# Shaping a nanobody against a rhodanese-related sulfurtransferase

The starting design is a 125-residue nanobody, modelled with all three CDR loops against a rhodanese-related sulfurtransferase from Bacillota.

Target sequence: MGLFNLFKHVDINAEVEAMKAIENAVLLDVRSKEEYLGGHIPGSKNVPVENIEKVVDVIADKNTPVFVYCLRGSRSASAVSAMEKMGYTNAKSIGGIVSYKGKTVIGSN

Starting nanobody: DVQLVESGGGLVQAGGSLRLSCAASGFLLGIFPTYWGRQAPGKGREWVSGISPGGSETAYASSVKGRFTISRDNAKNTLYLQMNNLKPEDTALYYCAKYTGSGGNVYVNFGNSYWGQGTQVTVSS

Predicted structure:
Amino acid sequence: MGLFNLFKHVDINAEVEAMKAIENAVLLDVRSKEEYLGGHIPGSKNVPVENIEKVVDVIADKNTPVFVYCLRGSRSASAVSAMEKMGYTNAKSIGGIVSYKGKTVIGSN
Amino acid sequence: DVQLVESGGGLVQAGGSLRLSCAASGFLLGIFPTYWGRQAPGKGREWVSGISPGGSETAYASSVKGRFTISRDNAKNTLYLQMNNLKPEDTALYYCAKYTGSGGNVYVNFGNSYWGQGTQVTVSS
Repeated sequence: MGLFNLFKHVDINAEVEAMKAIENAVLLDVRSKEEYLGGHIPGSKNVPVENIEKVVDVIADKNTPVFVYCLRGSRSASAVSAMEKMGYTNAKSIGGIVSYKGKTVIGSN
Repeated sequence: DVQLVESGGGLVQAGGSLRLSCAASGFLLGIFPTYWGRQAPGKGREWVSGISPGGSETAYASSVKGRFTISRDNAKNTLYLQMNNLKPEDTALYYCAKYTGSGGNVYVNFGNSYWGQGTQVTVSS
């Protein structure tokens, strides 16, 4: 890396911990329904990135702090970009569940 | 409704100091990478200093390192830039910004940001 950048990677573990101090924050899993059922971060909601327009039915208040993850980080970046165009000004991508070291749960929640 | 309002600019003699403030509304400043940029007359925008979510990491352009200090007050949702030992080449319109991109190198992704209107800093020789 030719440039040193203090923001060059996101740590999903630190992000999930940080959201606990934020009122009304939502953890959003934008992987497929099948991926979500196979194991996800407890308390997360699922809206697959290919259907991200449906997030308005899941998170009605567009000021909601939304922490968005996927498998490796690329889909969550795309999802946040789309959500910002829909007016979600507190949405951020926090990376991928492959790097998450906490407990996961199986099933539909 | 994201809004960033800069203040604290003014006319100052070389060697002087100024403290810029950036009041944010419509979002939680502490959960995003945020930064200061500047634009001198006839030049492109230049990244000046940034601060990580949570505030544990800071970075500075080489031209200001050792002279400028970025800080944040999360209770006031406000970003600051303390500018010491000012030089005529620091003359510029100073903006604060919220980085809206996902990861990556903030220095090359200016287009992934919301910007304030700016506050003018003029350093006389």

Numbering runs sequentially along each chain rather than by an antibody scheme. The nanobody's CDR1 lies along target residues Thr89 to Lys92, while its Pro33, Ser52 and Val106 gather around target Phe7. Every structure and binding outcome here comes from computation, not measurement.

All substitutions are in the nanobody. Each mutant is built from and compared with the template, meaning the best design so far, which is replaced only where stated.

## 1. p.Gly103Asn

Gly103 in CDR3 grazes target Phe7. Which direction does predicted binding move with p.Gly103Asn?

Result: Nowhere; it stays flat. Asn103 makes no steady contact, so its amide apparently finds no partner.

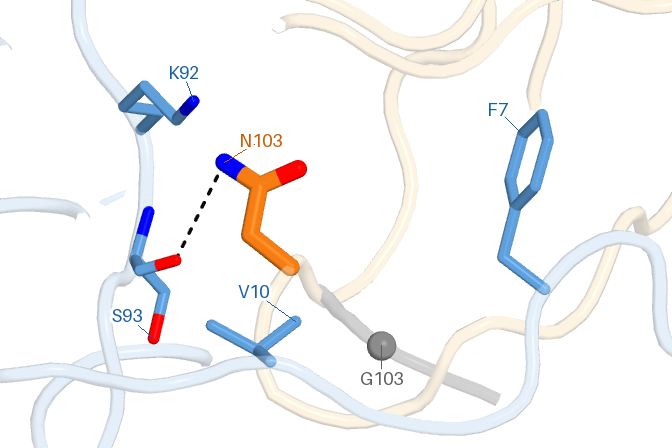
Close-up of p.Gly103Asn, with the old residue in gray, the new in orange, and target Phe7, Val10, Lys92 and Ser93 in blue. Dashes in these pictures mark polar contacts in a single prediction; only those that persist from model to model count as bonds in the text.

## 2. p.Phe32Asn/p.Pro33Ile/p.Thr100Val

In CDR1, Phe32 rests on target Asn90, Ala91 and Lys92, and Pro33 on target Phe7. Thr100 in CDR3 brushes target Glu84. Would this trio be expected to mature affinity?

Result: No, it erodes predicted affinity. The mutant cannot be placed reliably on the target. Losing the aromatic ring is a plausible cause, but the three effects cannot be separated.

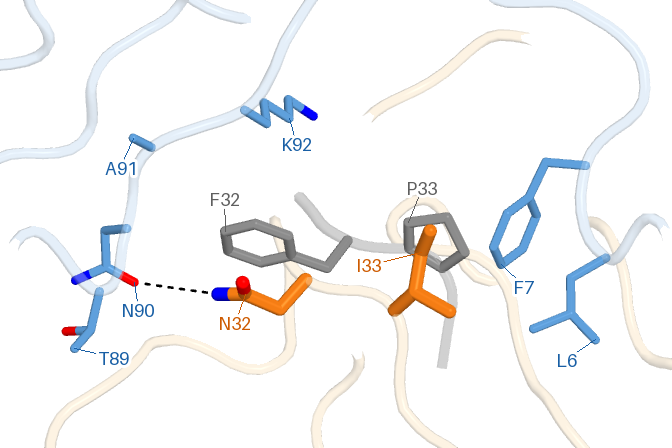
Substitutions p.Phe32Asn/p.Pro33Ile with target Leu6, Phe7 and Thr89 to Lys92.

## 3. p.Glu57Gln

Glu57 in CDR2 just reaches target Leu6. Does p.Glu57Gln favour modelled binding or disfavour it?

Result: Neither, it seems. Gln57 skims target Leu6 and Phe7, and nanobody Trp47 gains contact with target Leu3. The negative charge here appears to matter little.

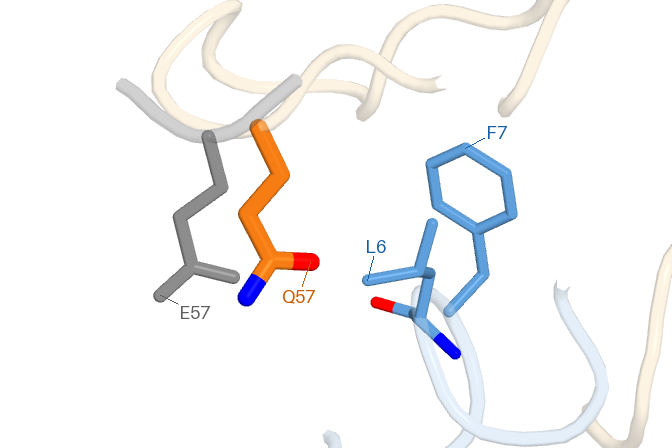
Substitution p.Glu57Gln beside target Leu6 and Phe7.

## 4. p.Gly103His

Gly103 has no side chain and only glancing contact with target Phe7. What does p.Gly103His do to predicted affinity?

Result: Nothing meaningful; it holds steady. His103 brushes target Val10, and nanobody Val106 gains a backbone hydrogen bond with target Phe4. The ring probably buries too little surface to help.

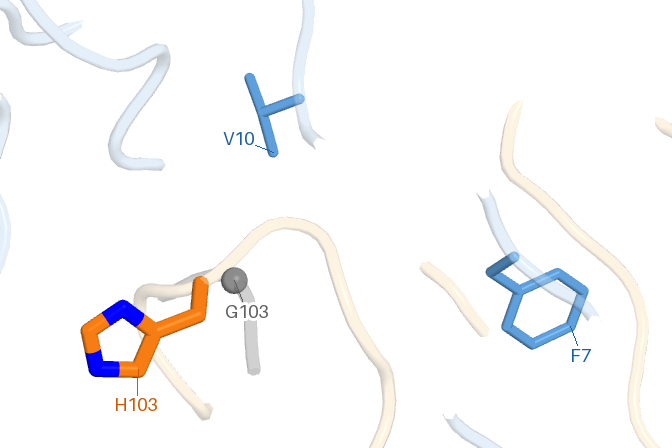
Substitution p.Gly103His with target Phe7 and Val10.

## 5. p.Gly50Ile

Gly50 in CDR2 has no lasting contact with the target. Which way does computed binding move with p.Gly50Ile?

Result: It stays level. Ile50 settles against target Leu6 and Phe7, but nanobody Pro33 loses its contact with that phenylalanine. One hydrophobic contact may simply replace another.

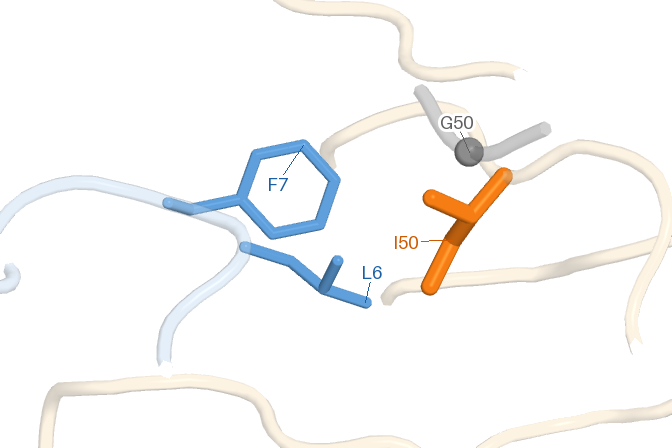
Substitution p.Gly50Ile with target Leu6 and Phe7.

## 6. p.Leu28Tyr

Leu28 in CDR1 leans on target Pro65, and its backbone hydrogen-bonds to target Asn90. Would p.Leu28Tyr be predicted to mature affinity?

Result: No, predicted affinity stays flat. The mutant's placement is uncertain, so contacts cannot explain the outcome.

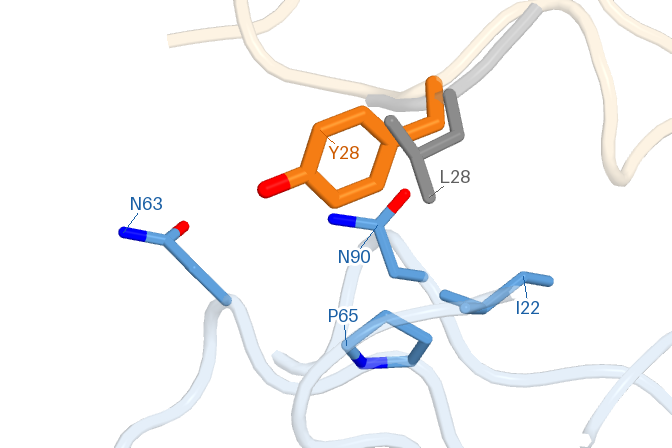
Substitution p.Leu28Tyr with target Ile22, Asn63, Pro65 and Asn90.

## 7. p.Ile31Thr/p.Ile51Leu/p.Asn105Gln

Ile31 in CDR1 meets target Lys92 through packing and a backbone hydrogen bond. Ile51 in CDR2 grazes target Phe7, and Asn105 in CDR3 lies against target Asn5. Does this combination favour predicted binding or disfavour it?

Result: It disfavours it, and no dependable pose emerges. A smaller, more polar residue at position 31 might loosen CDR1 packing, though no mutant tests that substitution alone.

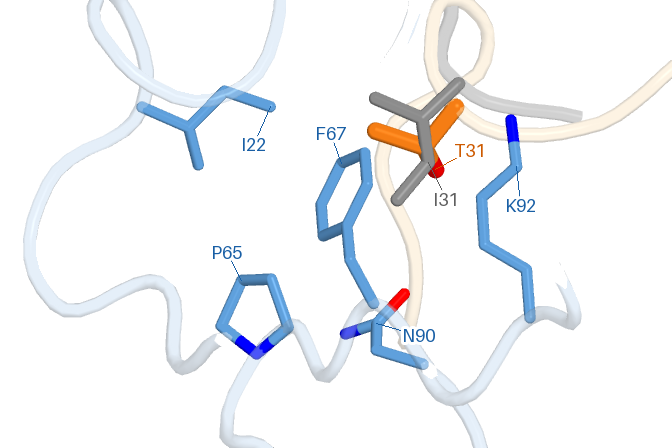
Substitution p.Ile31Thr, with the mutant overlaid on the template's pose, among target Ile22, Pro65, Phe67, Asn90 and Lys92.

## 8. p.Glu57Asp

Glu57 lightly touches target Leu6, and aspartate carries the same charge on a shorter chain. What does p.Glu57Asp do to computed affinity?

Result: Nothing of note. Asp57 keeps the same faint contact, which suggests that neither acid contributes much beside this hydrophobic residue.

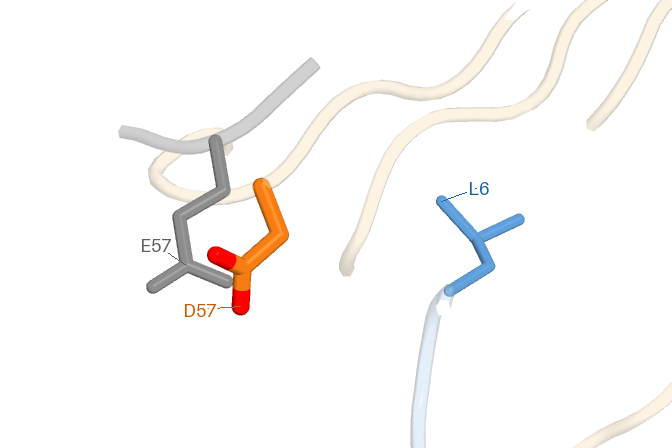
Substitution p.Glu57Asp beside target Leu6.

## 9. p.Ile51Tyr/p.Glu57Val/p.Asn105Thr

Ile51 and Glu57 brush target Phe7 and Leu6, respectively, while Asn105 rests on target Asn5. Which direction does predicted binding take with these substitutions?

Result: Neither up nor down. Tyr51 skims target Leu6 and Phe7, Val57 sits against target Leu6, and Thr105 has no steady contact. The packing gained may offset the packing lost.

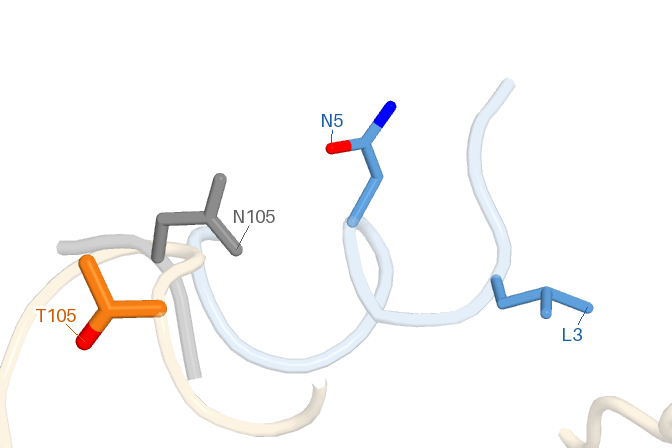
Substitution p.Asn105Thr with target Leu3 and Asn5.

## 10. p.Asn105Phe

Asn105 contacts target Asn5. Would p.Asn105Phe count as an affinity-maturing change in the model?

Result: No, modelled affinity is about the same. Phe105 only grazes target Phe4, Phe7 and Lys8, so the ring seems to find no snug site.

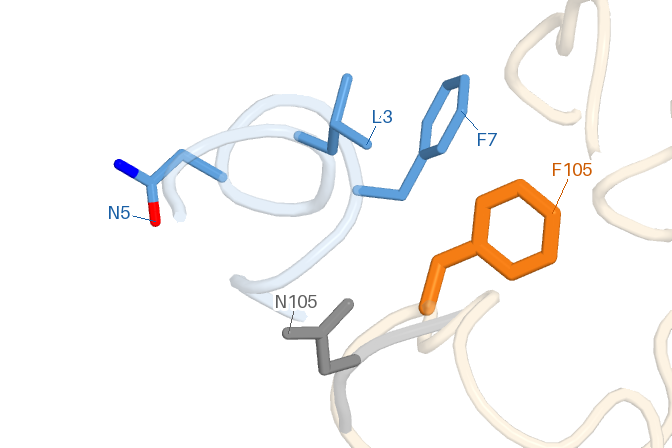
Substitution p.Asn105Phe with target Leu3, Asn5 and Phe7.

## 11. p.Leu28Ile

Leu28 touches target Pro65 and bonds through its backbone to target Asn90. Does p.Leu28Ile favour computed binding or disfavour it?

Result: It favours it, and this mutant becomes the template. Ile28 keeps both interactions and also packs against target Asn90, while framework Trp47 gains contact with target Leu3. Branching nearer the backbone may fit this surface better than either leucine or the bulky tyrosine does.

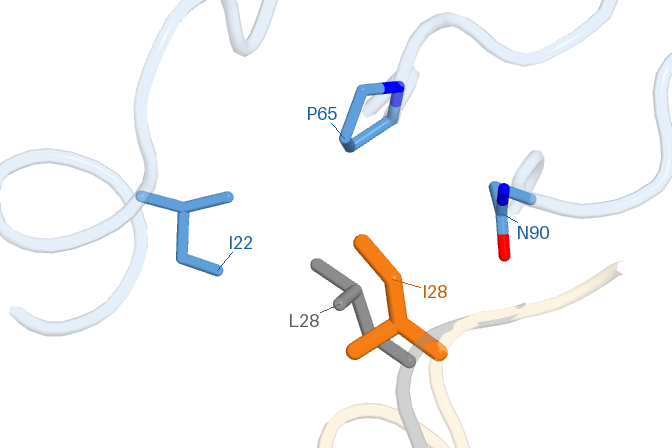
Substitution p.Leu28Ile with target Ile22, Pro65 and Asn90.

## 12. p.Gly26Ser

The backbone of Gly26 in CDR1 hydrogen-bonds to target Thr89. What does p.Gly26Ser do to expected affinity?

Result: Very little; it holds steady. Ser26 keeps the bond, and nanobody Phe32 picks up contact with target Lys92. A backbone interaction presumably works equally well with either small residue.

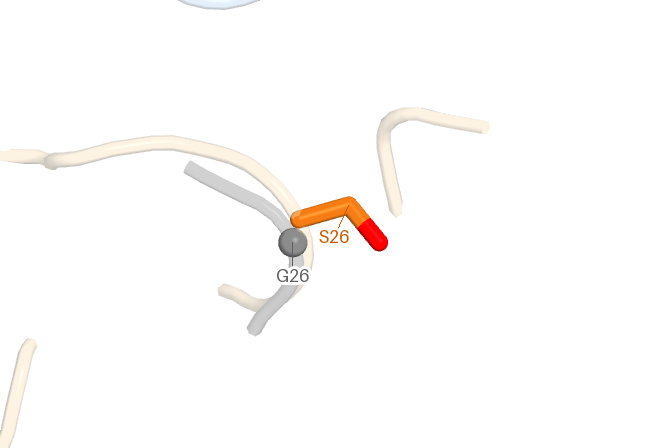
Substitution p.Gly26Ser, with no target residue near enough to draw.

## 13. p.Pro33Leu/p.Pro53Ser/p.Tyr99Gln

Pro33 sits against target Phe7, Pro53 in CDR2 just reaches target Lys92, and Tyr99 in CDR3 has no steady contact. Which direction does modelled binding move with this trio?

Result: Upward, and all three substitutions join the template. Leu33 contacts target Leu6 and Phe7, Ser53 hydrogen-bonds to target Lys92, and Gln99 remains unengaged.

The pose also shifts. Nanobody Trp47 moves from target Leu3 to Phe4, nanobody Glu57 meets target Phe7, and the backbone of nanobody Gly101 bonds to target Glu84. Nanobody Ala59 leaves target Leu6. Leucine's longer hydrophobic reach and serine's hydroxyl may both help, as may the backbone freedom from removing two prolines, but no single substitution can take the credit.

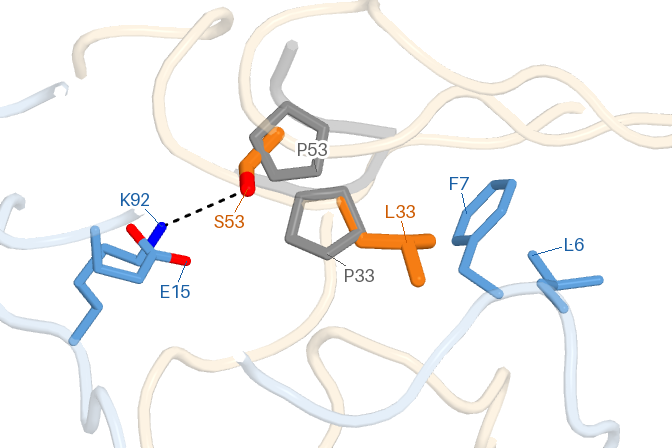
Substitutions p.Pro33Leu/p.Pro53Ser with target Leu6, Phe7, Glu15 and Lys92.

## 14. p.Val106Thr

In the template, Val106 in CDR3 makes backbone-to-backbone hydrogen bonds with target Leu6 and Phe7 and lies along target Phe7, Lys8, His9 and Val10. Would p.Val106Thr be expected to mature affinity?

Result: Yes, it matures predicted affinity and is carried into the template. Thr106 has the same contacts, so they do not explain the gain. Threonine keeps valine's branched shape but swaps a methyl for a hydroxyl, which may suit this partly polar stretch.

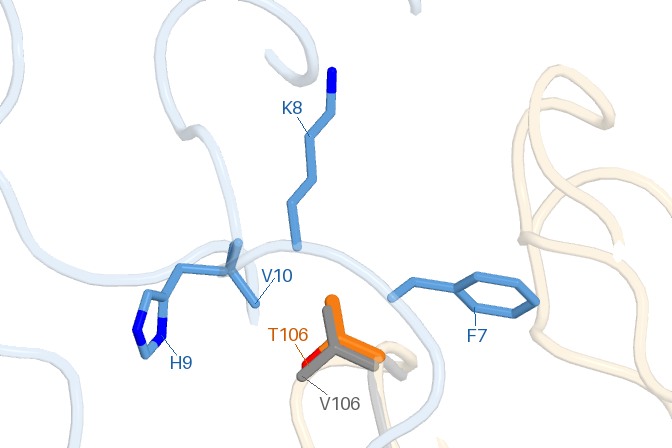
Substitution p.Val106Thr with target Phe7, Lys8, His9 and Val10.

## 15. p.Gly54Asn

Gly54 in CDR2 makes no persistent target contact. Does p.Gly54Asn favour predicted binding or disfavour it?

Result: Neither, it seems. Asn54 is equally unengaged, although nanobody Ile31 gains packing against target Lys92. Position 54 probably lies outside the working interface.

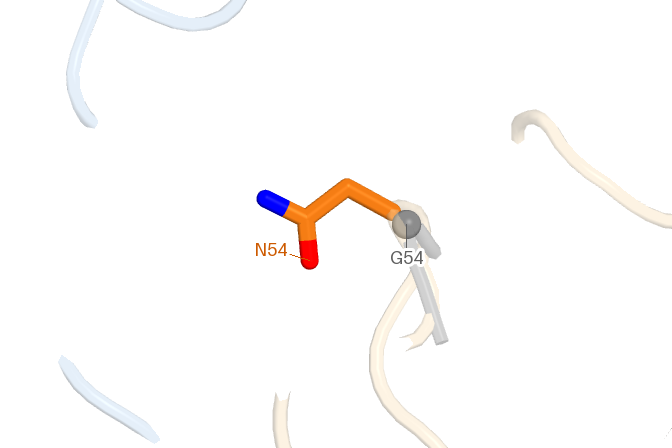
Substitution p.Gly54Asn, with no target residue within drawing range.

## 16. p.Phe32Thr

Phe32 lies against target Asn90 and Ala91. What does p.Phe32Thr do to the nanobody's predicted affinity?

Result: It lowers it sharply. Thr32 has no steady contact. In CDR3, Gly101 also loses its backbone hydrogen bond with target Ser93, and Ser102 its contact with target Ser81. The ring therefore seems both to cover target surface and to help hold CDR3 in place, a reading consistent with mutant 2.

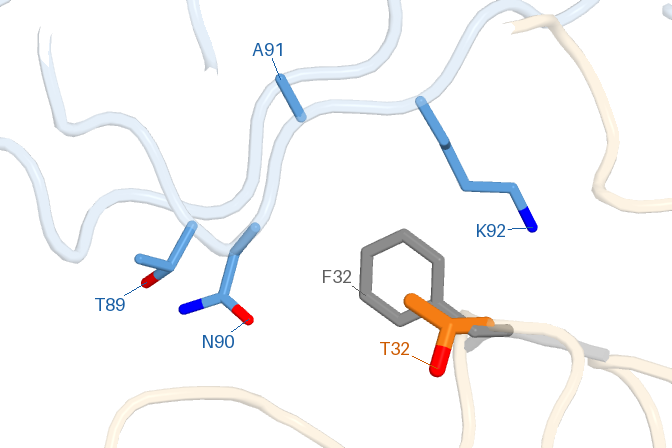
Substitution p.Phe32Thr with target Thr89, Asn90, Ala91 and Lys92.

## What this target wants from a binder

The best design overall is mutant 14, which carries p.Leu28Ile/p.Pro33Leu/p.Pro53Ser/p.Tyr99Gln/p.Val106Thr. Its predicted binding is far better than the starting design's, and its interface is modelled with moderate confidence.

Final nanobody: DVQLVESGGGLVQAGGSLRLSCAASGFILGIFLTYWGRQAPGKGREWVSGISSGGSETAYASSVKGRFTISRDNAKNTLYLQMNNLKPEDTALYYCAKQTGSGGNTYVNFGNSYWGQGTQVTVSS

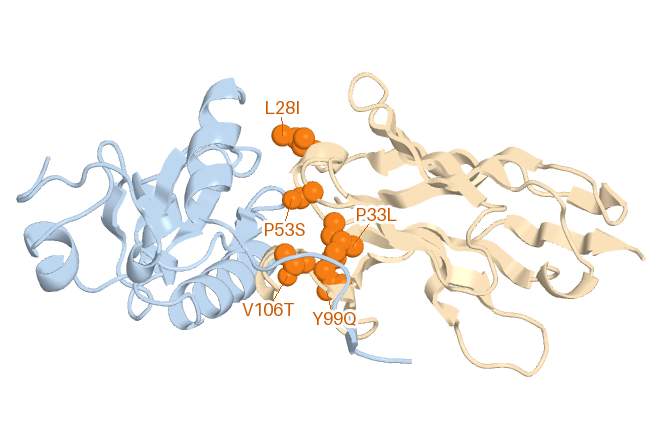
The whole final complex, with the target in pale blue, the nanobody in pale orange and the substituted side chains as orange spheres.

Two target surfaces carry most of the modelled interface. On the first, target Thr89 to Ser93, the predictions favour a large aromatic side chain at nanobody position 32 and the hydrophobic, beta-branched isoleucine at 28. Nanobody Gly26, Ile28, Ile31 and Gly101 secure this stretch through backbone hydrogen bonds, while Ser102 rests on neighbouring target helix residues Ala77, Val80 and Ser81.

The second is the target's largely hydrophobic N-terminal segment. Nanobody Thr106, Val108 and Phe110 pair with its backbone, Trp47 covers target Phe4 and Leu6, and nanobody Leu33, Ser52, Glu57 and Ala59 surround target Phe7. The predictions favour threonine over valine at 106. They also favour leucine at 33 and a serine at 53 that bonds to target Lys92, though these are tested only together, along with glutamine at 99.

The predictions offer little reward for the substitutions tried at nanobody positions 26, 50, 54, 57 and 103, or for phenylalanine at 105. They suggest caution with the combination that replaces Ile31, and they argue most clearly against exchanging Phe32 for a small polar residue.